The surface that this nanobody covers, on a bacterial glutaredoxin family protein, centres on a β-strand and extends to the neighbouring loops and helices. It combines exposed backbone with hydrophobic and charged side chains.

The target sequence is MPEVTVYTTSTCPWCSKLKSFLKEEGISFTEVNVGEDPEAARRMVKLTGQRSVPVTTIDEQIIIGYDPDGIRAALADVEAGES

The starting nanobody is QVQLQESGGGLVMTGGSLRLSCAVSGRTSSIDTMAWFRQAPGKEREFVSGMLLVGGNTYSADSVKDRFTISRDKTKNTVYLQMNSLKPEDTAVYYCAAANLGRTVISLNRRRYDYWGQGTQVTVSS

Co-folded model of the target and the binder:
């Protein structure tokens, strides 16, 4: 199963839409709220070079911004390559 | 077809800097993600830094994050890797790679990249 992590803030409308999309698709994910955790925010900036949310990681793929189609494509590629 | 050509490698002392260039030619509209990988002797090719060509977002490996910067000159179709505070463990052949992964995706997996340069040697001496 691919590991899906979403980096968010509590006040981010696109993050809320992204989480709703993932839930509707039945995609399990871990949420890291970088607005509530300064250490997590520093880690995200170190990992991505940016402060903007949402950011989704799917195994070795980094999806920047709200992109349901990009998430679907990344999941399909991981499942095809990992099976 | 897309062609990639790296340049800028060489010998440098510990603590020094180099800027690598990757000239991109051919059907450049068919790619949307570029990355630098490196391969040290006896090791597998590993991800260094990557960039979305639309929007310019970047992602760098933790080991180089505060020392290396990927950038692009849109007018020259050239992607750069600025390497500062170089260490002997940075010694490797550096490769430029490109793919169509979608406008929002950077991948650490070398198998996701379809186009590769020939590599340029970087040697950091103590």

Residues are numbered sequentially along each chain, not by an antibody scheme. At the outset, the binder's CDR3 pairs with the target backbone at E60, I62 and I64 and reaches the target's D67 and D77, while CDR2 lies against the target's L47, I62 and I64. All structures, and all judgements of whether binding rises, falls or holds, are computed rather than measured. Each candidate is built on the baseline, the best design so far, and compared with it.

With N57H and T104I, the first candidate is predicted to bind less readily. In the baseline, N57 of CDR2 rests against target I64, while T104 of CDR3 pairs with that residue's backbone and hydrogen-bonds to target D67. Isoleucine lacks threonine's hydroxyl, a plausible cost, but the candidate cannot be placed reliably on the target, so its contacts are unknown.

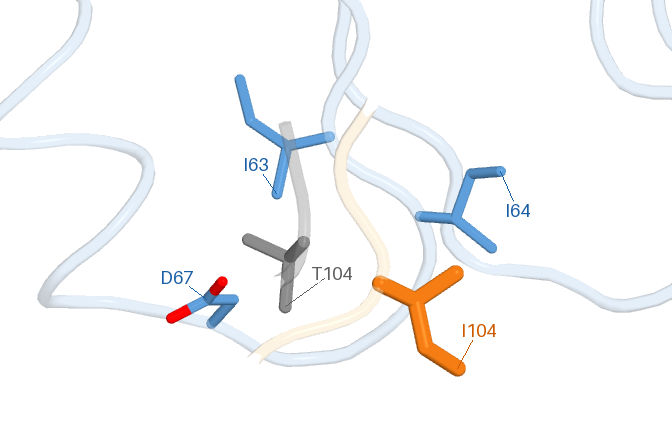
T104I is shown beside target I63, I64 and D67, with the old side chain gray, the new one orange and the target's residues blue. Here and below, any dashes link polar atoms that lie close in one sampled model; the text goes by what most predictions agree on, which may be fewer bonds.

After L108V and R112L in CDR3, modelled binding moves downward. Binder L108 pairs with the backbone of target E60, and R112 hydrogen-bonds to target Q61 and forms a salt bridge with D77. No dependable pose emerges, but leucine could supply neither of arginine's polar interactions.

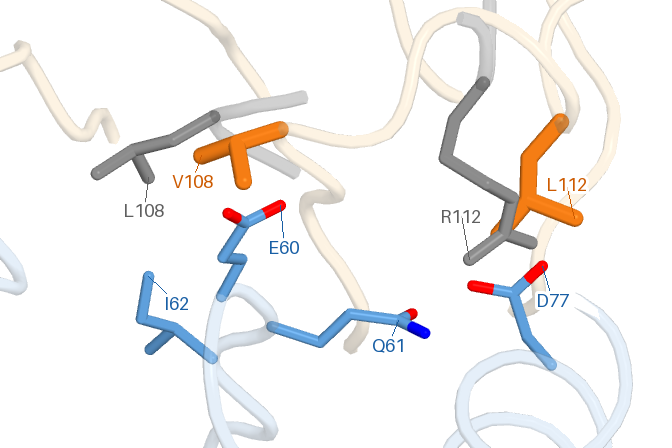
R112L and L108V are shown with target E60, Q61, I62 and D77.

The pairing of T104R with I106Q is computed to destabilize binding. The original residues hydrogen-bond to the target backbone at I64 and I62. Side-chain changes need not break such bonds, although a bulky arginine and a polar glutamine may sit poorly along this isoleucine-rich strand. The binding mode is uncertain.

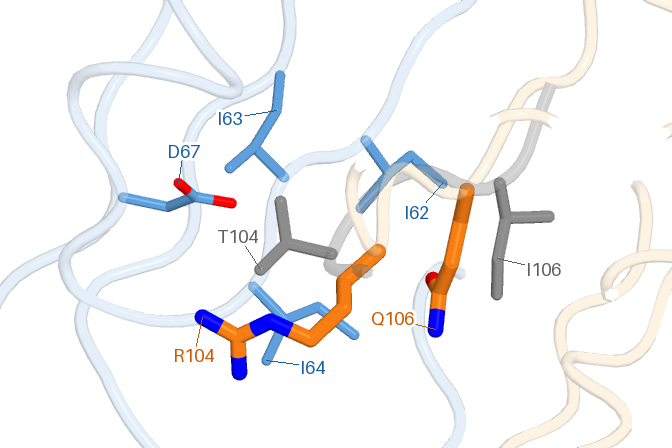
T104R and I106Q appear near target I62, I63, I64 and D67.

N57L and Y59Q in CDR2 are expected to lower affinity. Binder N57 touches target I64, and Y59 covers target L47 and I62. Glutamine would bring a polar amide to this hydrophobic patch, though no credible complex is available to confirm the cost.

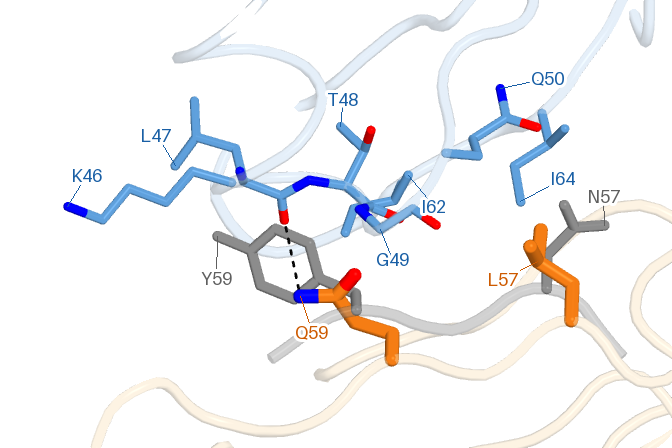
Y59Q and N57L are shown with target L47, T48, Q50, I62 and I64.

Carrying N57T and N109M, the nanobody is predicted to engage the target less readily. The asparagines lie against target I64 and E60, respectively. Their replacements yield no trustworthy placement, and the old contacts do not explain the decline.

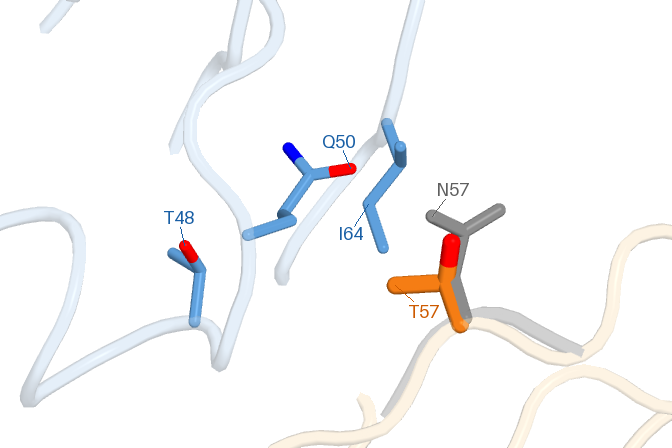
N57T, laid onto the baseline's pose, is shown with target T48, Q50 and I64.

In the model, Y59M and I106W shift binding downward. Both binder positions adjoin target I62, one through its side chain and the other through backbone pairing. Tryptophan may be too large here, but the candidate's position is unresolved.

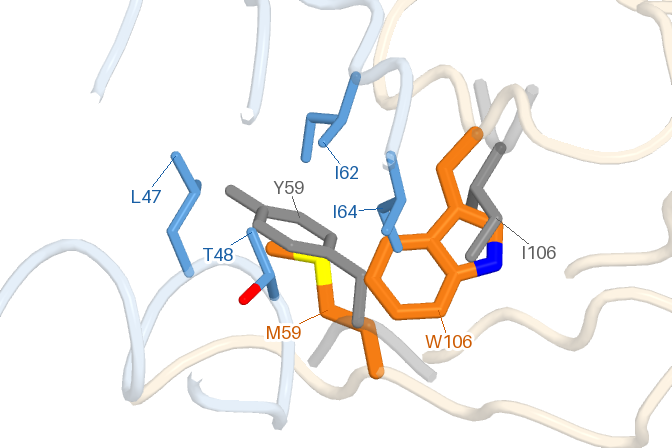
I106W and Y59M appear beside target L47, T48, I62 and I64.

For L52W with S107R, the computed verdict is destabilizing. L52 of CDR2 contacts target I64, whereas S107 of CDR3 only grazes target E60 and Q61. Both substitutions add bulk and might crowd the interface, which is no longer modelled with confidence.

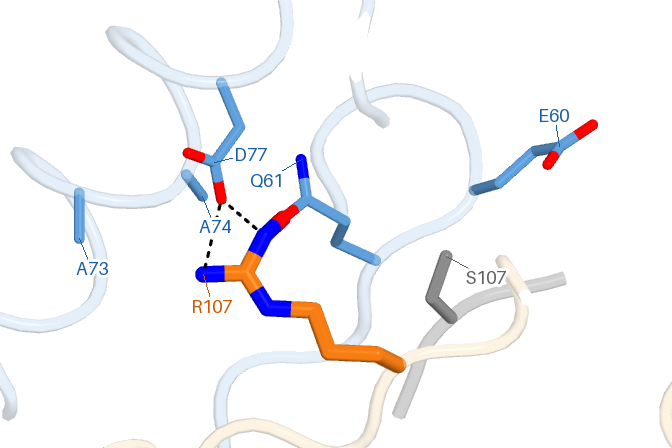
S107R is shown with target E60, Q61, A73, A74 and D77.

T58I and L108D are expected to reduce affinity. T58 of CDR2 only brushes target T48 and G49, while binder L108 lies against target E60. An aspartate there could repel the glutamate, an inference with no reliable structure behind it.

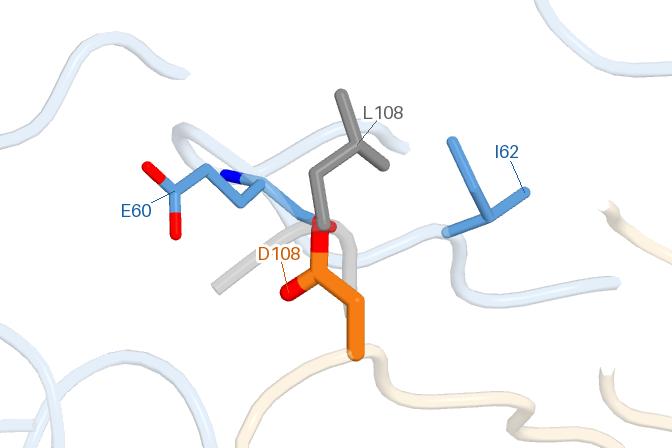
L108D is shown beside target E60 and I62.

With L108Y and N109R, the binder is predicted to bind more readily. Y108 keeps the backbone bond and side-chain contact with target E60 and also reaches target I62. R109 still touches E60, now meets target Q61, and forms a salt bridge with D77. Elsewhere, binder R111 gains a salt bridge and a hydrogen bond with D77, and the backbone of binder T58 bonds to target Q50. Better charge complementarity is a likely contributor, though neither substitution is isolated. This candidate becomes the baseline.

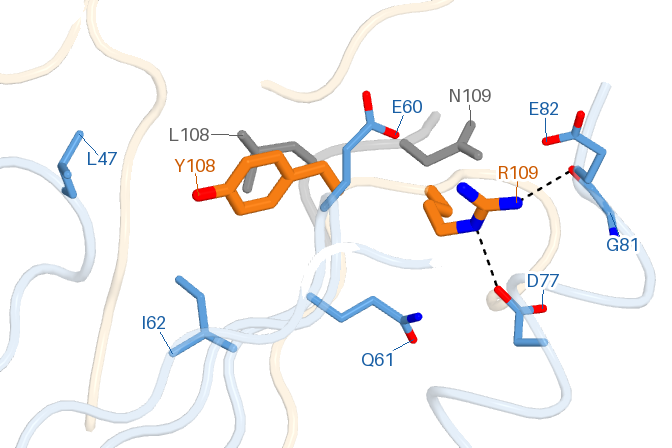
N109R and L108Y are shown with target E60, Q61, I62 and D77.

Following S107A and R111K, modelled binding drops sharply. Binder S107 now rests on target Q61, and R111 engages both the charge and the backbone of target D77 while touching G81. Lysine keeps the charge but may not reproduce arginine's branched hydrogen bonding. No convincing pose is found.

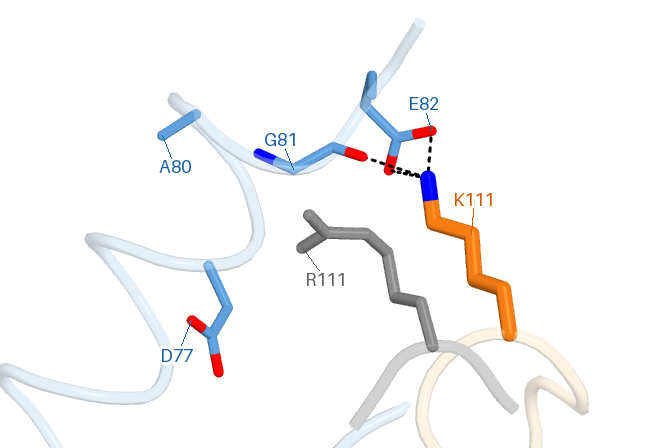
R111K appears with target D77, A80, G81 and E82.

T104S combined with Y108L is computed to be strongly destabilizing. Serine keeps a hydroxyl for target D67 but loses threonine's methyl group, and restoring leucine removes the ring that reached target I62. Either change could matter, and the complex is too uncertain to tell them apart.

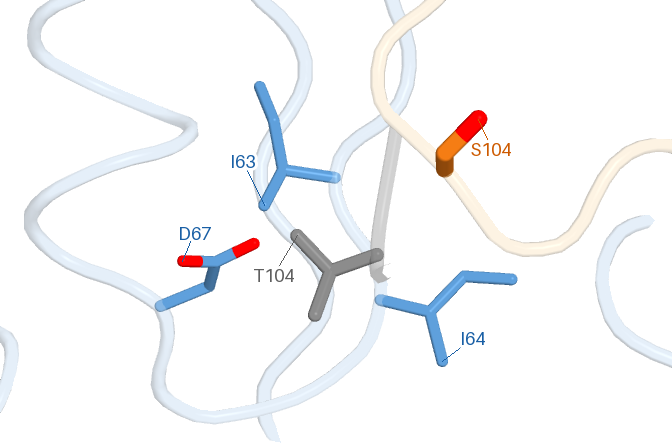
T104S is shown near target I63, I64 and D67.

Y59W and Y108F are expected to weaken affinity greatly. Binder Y59 contacts target L47, T48 and I62, and Y108 contacts target E60 and I62. Although no firm pose results, tryptophan may overfill the first site, and phenylalanine removes a polar group near the glutamate.

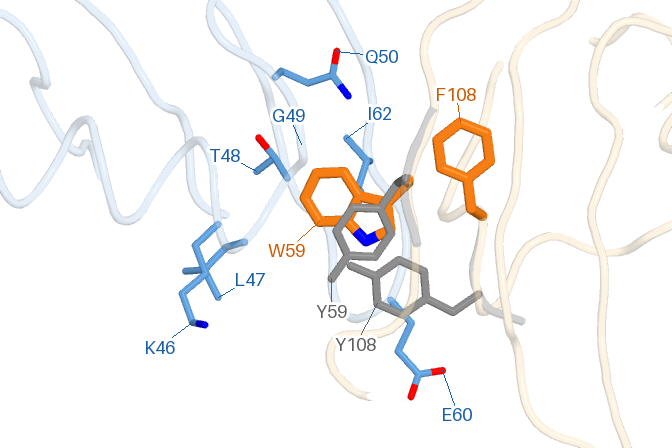
Y59W and Y108F, laid onto the baseline's pose, are shown with target L47, T48, E60 and I62.

With R109Y and R112Y, the candidate is predicted to bind far less readily. Each arginine forms a salt bridge with target D77 and also meets Q61. Neutral tyrosines cannot preserve this charge pairing, which probably explains why the model finds no settled arrangement.

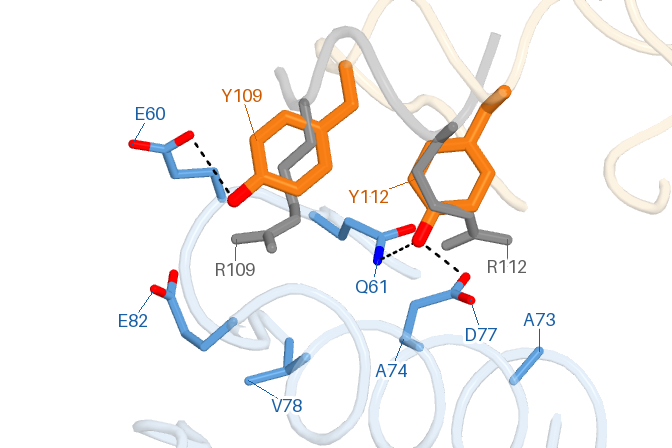
R112Y and R109Y appear with target E60, Q61, D77 and V78.

Per the model, T104R and S107F send binding steeply downward. Two small hydroxyl-bearing residues, one against target D67 and the other against Q61, give way to large ones. Crowding along the paired strand is plausible, but the new contacts cannot be established.

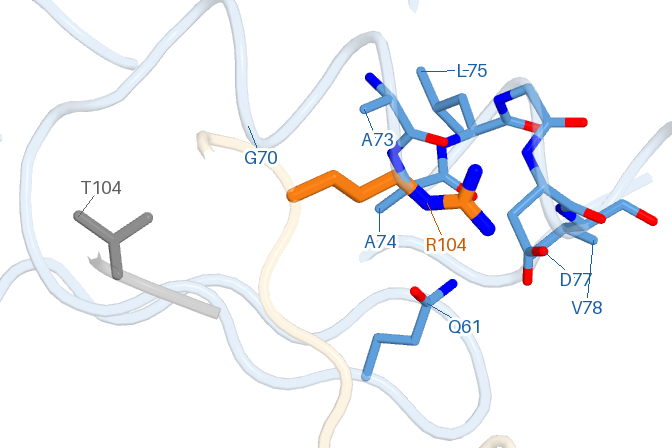
T104R, laid onto the baseline's pose, is shown with target Q61, G70, A73, A74 and D77.

The computed effect of Y108W with R111Y is severely destabilizing. Tryptophan enlarges the ring beside target E60 and I62, and tyrosine removes a positive charge from beside target D77. The pose is doubtful, and the lost salt bridge is one likely cause.

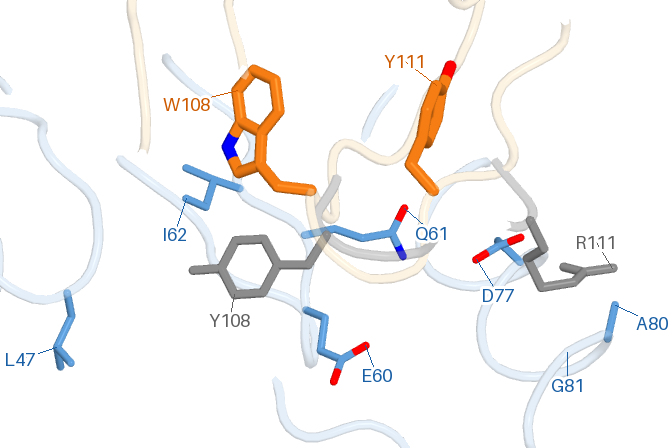
R111Y and Y108W, laid onto the baseline's pose, are shown with target E60, I62, D77 and A80.

Y59V and I106L are expected to raise affinity greatly. Binder V59 retains contact with target I62 but gives up L47 and T48. L106 preserves the backbone bond to I62 and adds side-chain contact with it. The two aliphatic residues may fit around this isoleucine more snugly, although their contributions cannot be separated. Both pass into the new baseline.

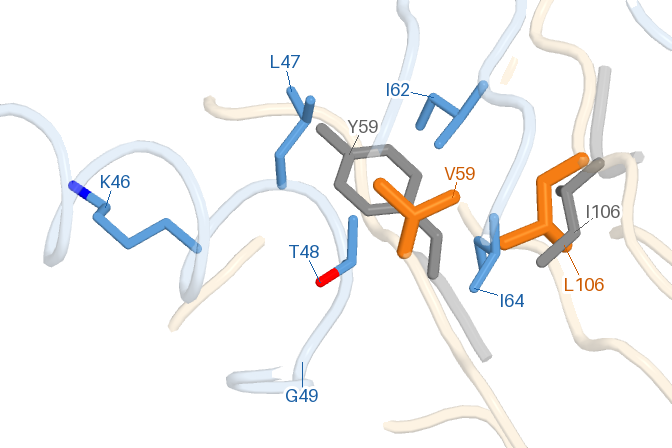
Y59V and I106L are shown with target L47, T48, I62 and I64.

Given V59A and R109E, the nanobody is predicted to bind much less readily. Alanine shortens the side chain touching target I62. Glutamate reverses the charge of a residue that bridges to target D77 and lies against E60, Q61 and V78. Repulsion from the two acids is likely, though the candidate has no reliable placement.

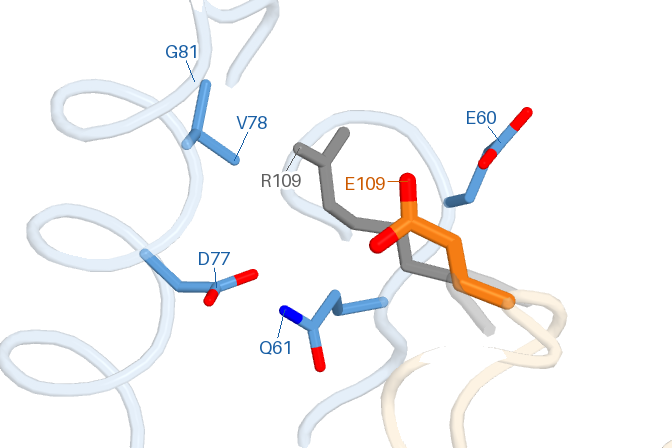
R109E appears beside target E60, Q61, D77 and V78.

After V105T and Y108H in CDR3, modelled binding moves upward. T105, like the valine before it, only skims target I62, I63 and G70. H108 keeps the backbone bond and contact with target E60 but no longer reaches I62, and binder R109 loses its contact with E60. These contacts do not account for the gain. Both substitutions are retained.

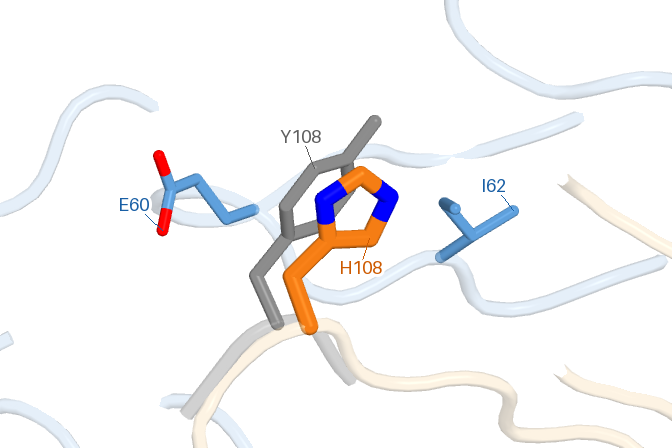
Y108H is shown beside target E60 and I62.

The best design overall thus carries Y59V, V105T, I106L, L108H and N109R. It is predicted to bind far better than the starting nanobody, and its interface is modelled with confidence.

Its sequence is QVQLQESGGGLVMTGGSLRLSCAVSGRTSSIDTMAWFRQAPGKEREFVSGMLLVGGNTVSADSVKDRFTISRDKTKNTVYLQMNSLKPEDTAVYYCAAANLGRTTLSHRRRRYDYWGQGTQVTVSS

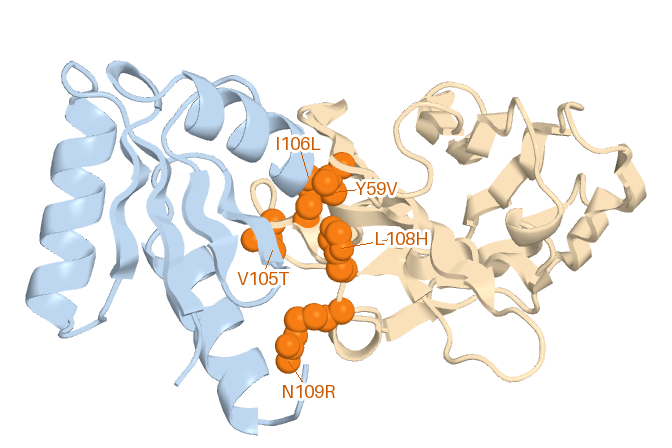
The whole final complex is shown with the target pale blue, the binder pale orange and the side chains that differ from the start as orange spheres.

Against this target, the predictions favor a CDR3 whose positions 104, 106 and 108 pair with the target backbone at I64, I62 and E60. Threonine suits position 104, beside target D67, and histidine or tyrosine appears at 108 in the improved designs. Medium-sized aliphatic residues, valine at 59 and leucine at 106, cover target I62, while arginines at 109, 111 and 112 converge on target D77. At the margin of the final interface, binder N57 and T58 hydrogen-bond to target Q50, and framework D62 forms a salt bridge with target K46.

The predictions disfavor acidic residues near target E60 and D77, replacement of the arginines or of T104, and bulky side chains at binder positions 104, 106 and 107. Because every substitution was tested in a pair, these preferences remain inferences about combinations.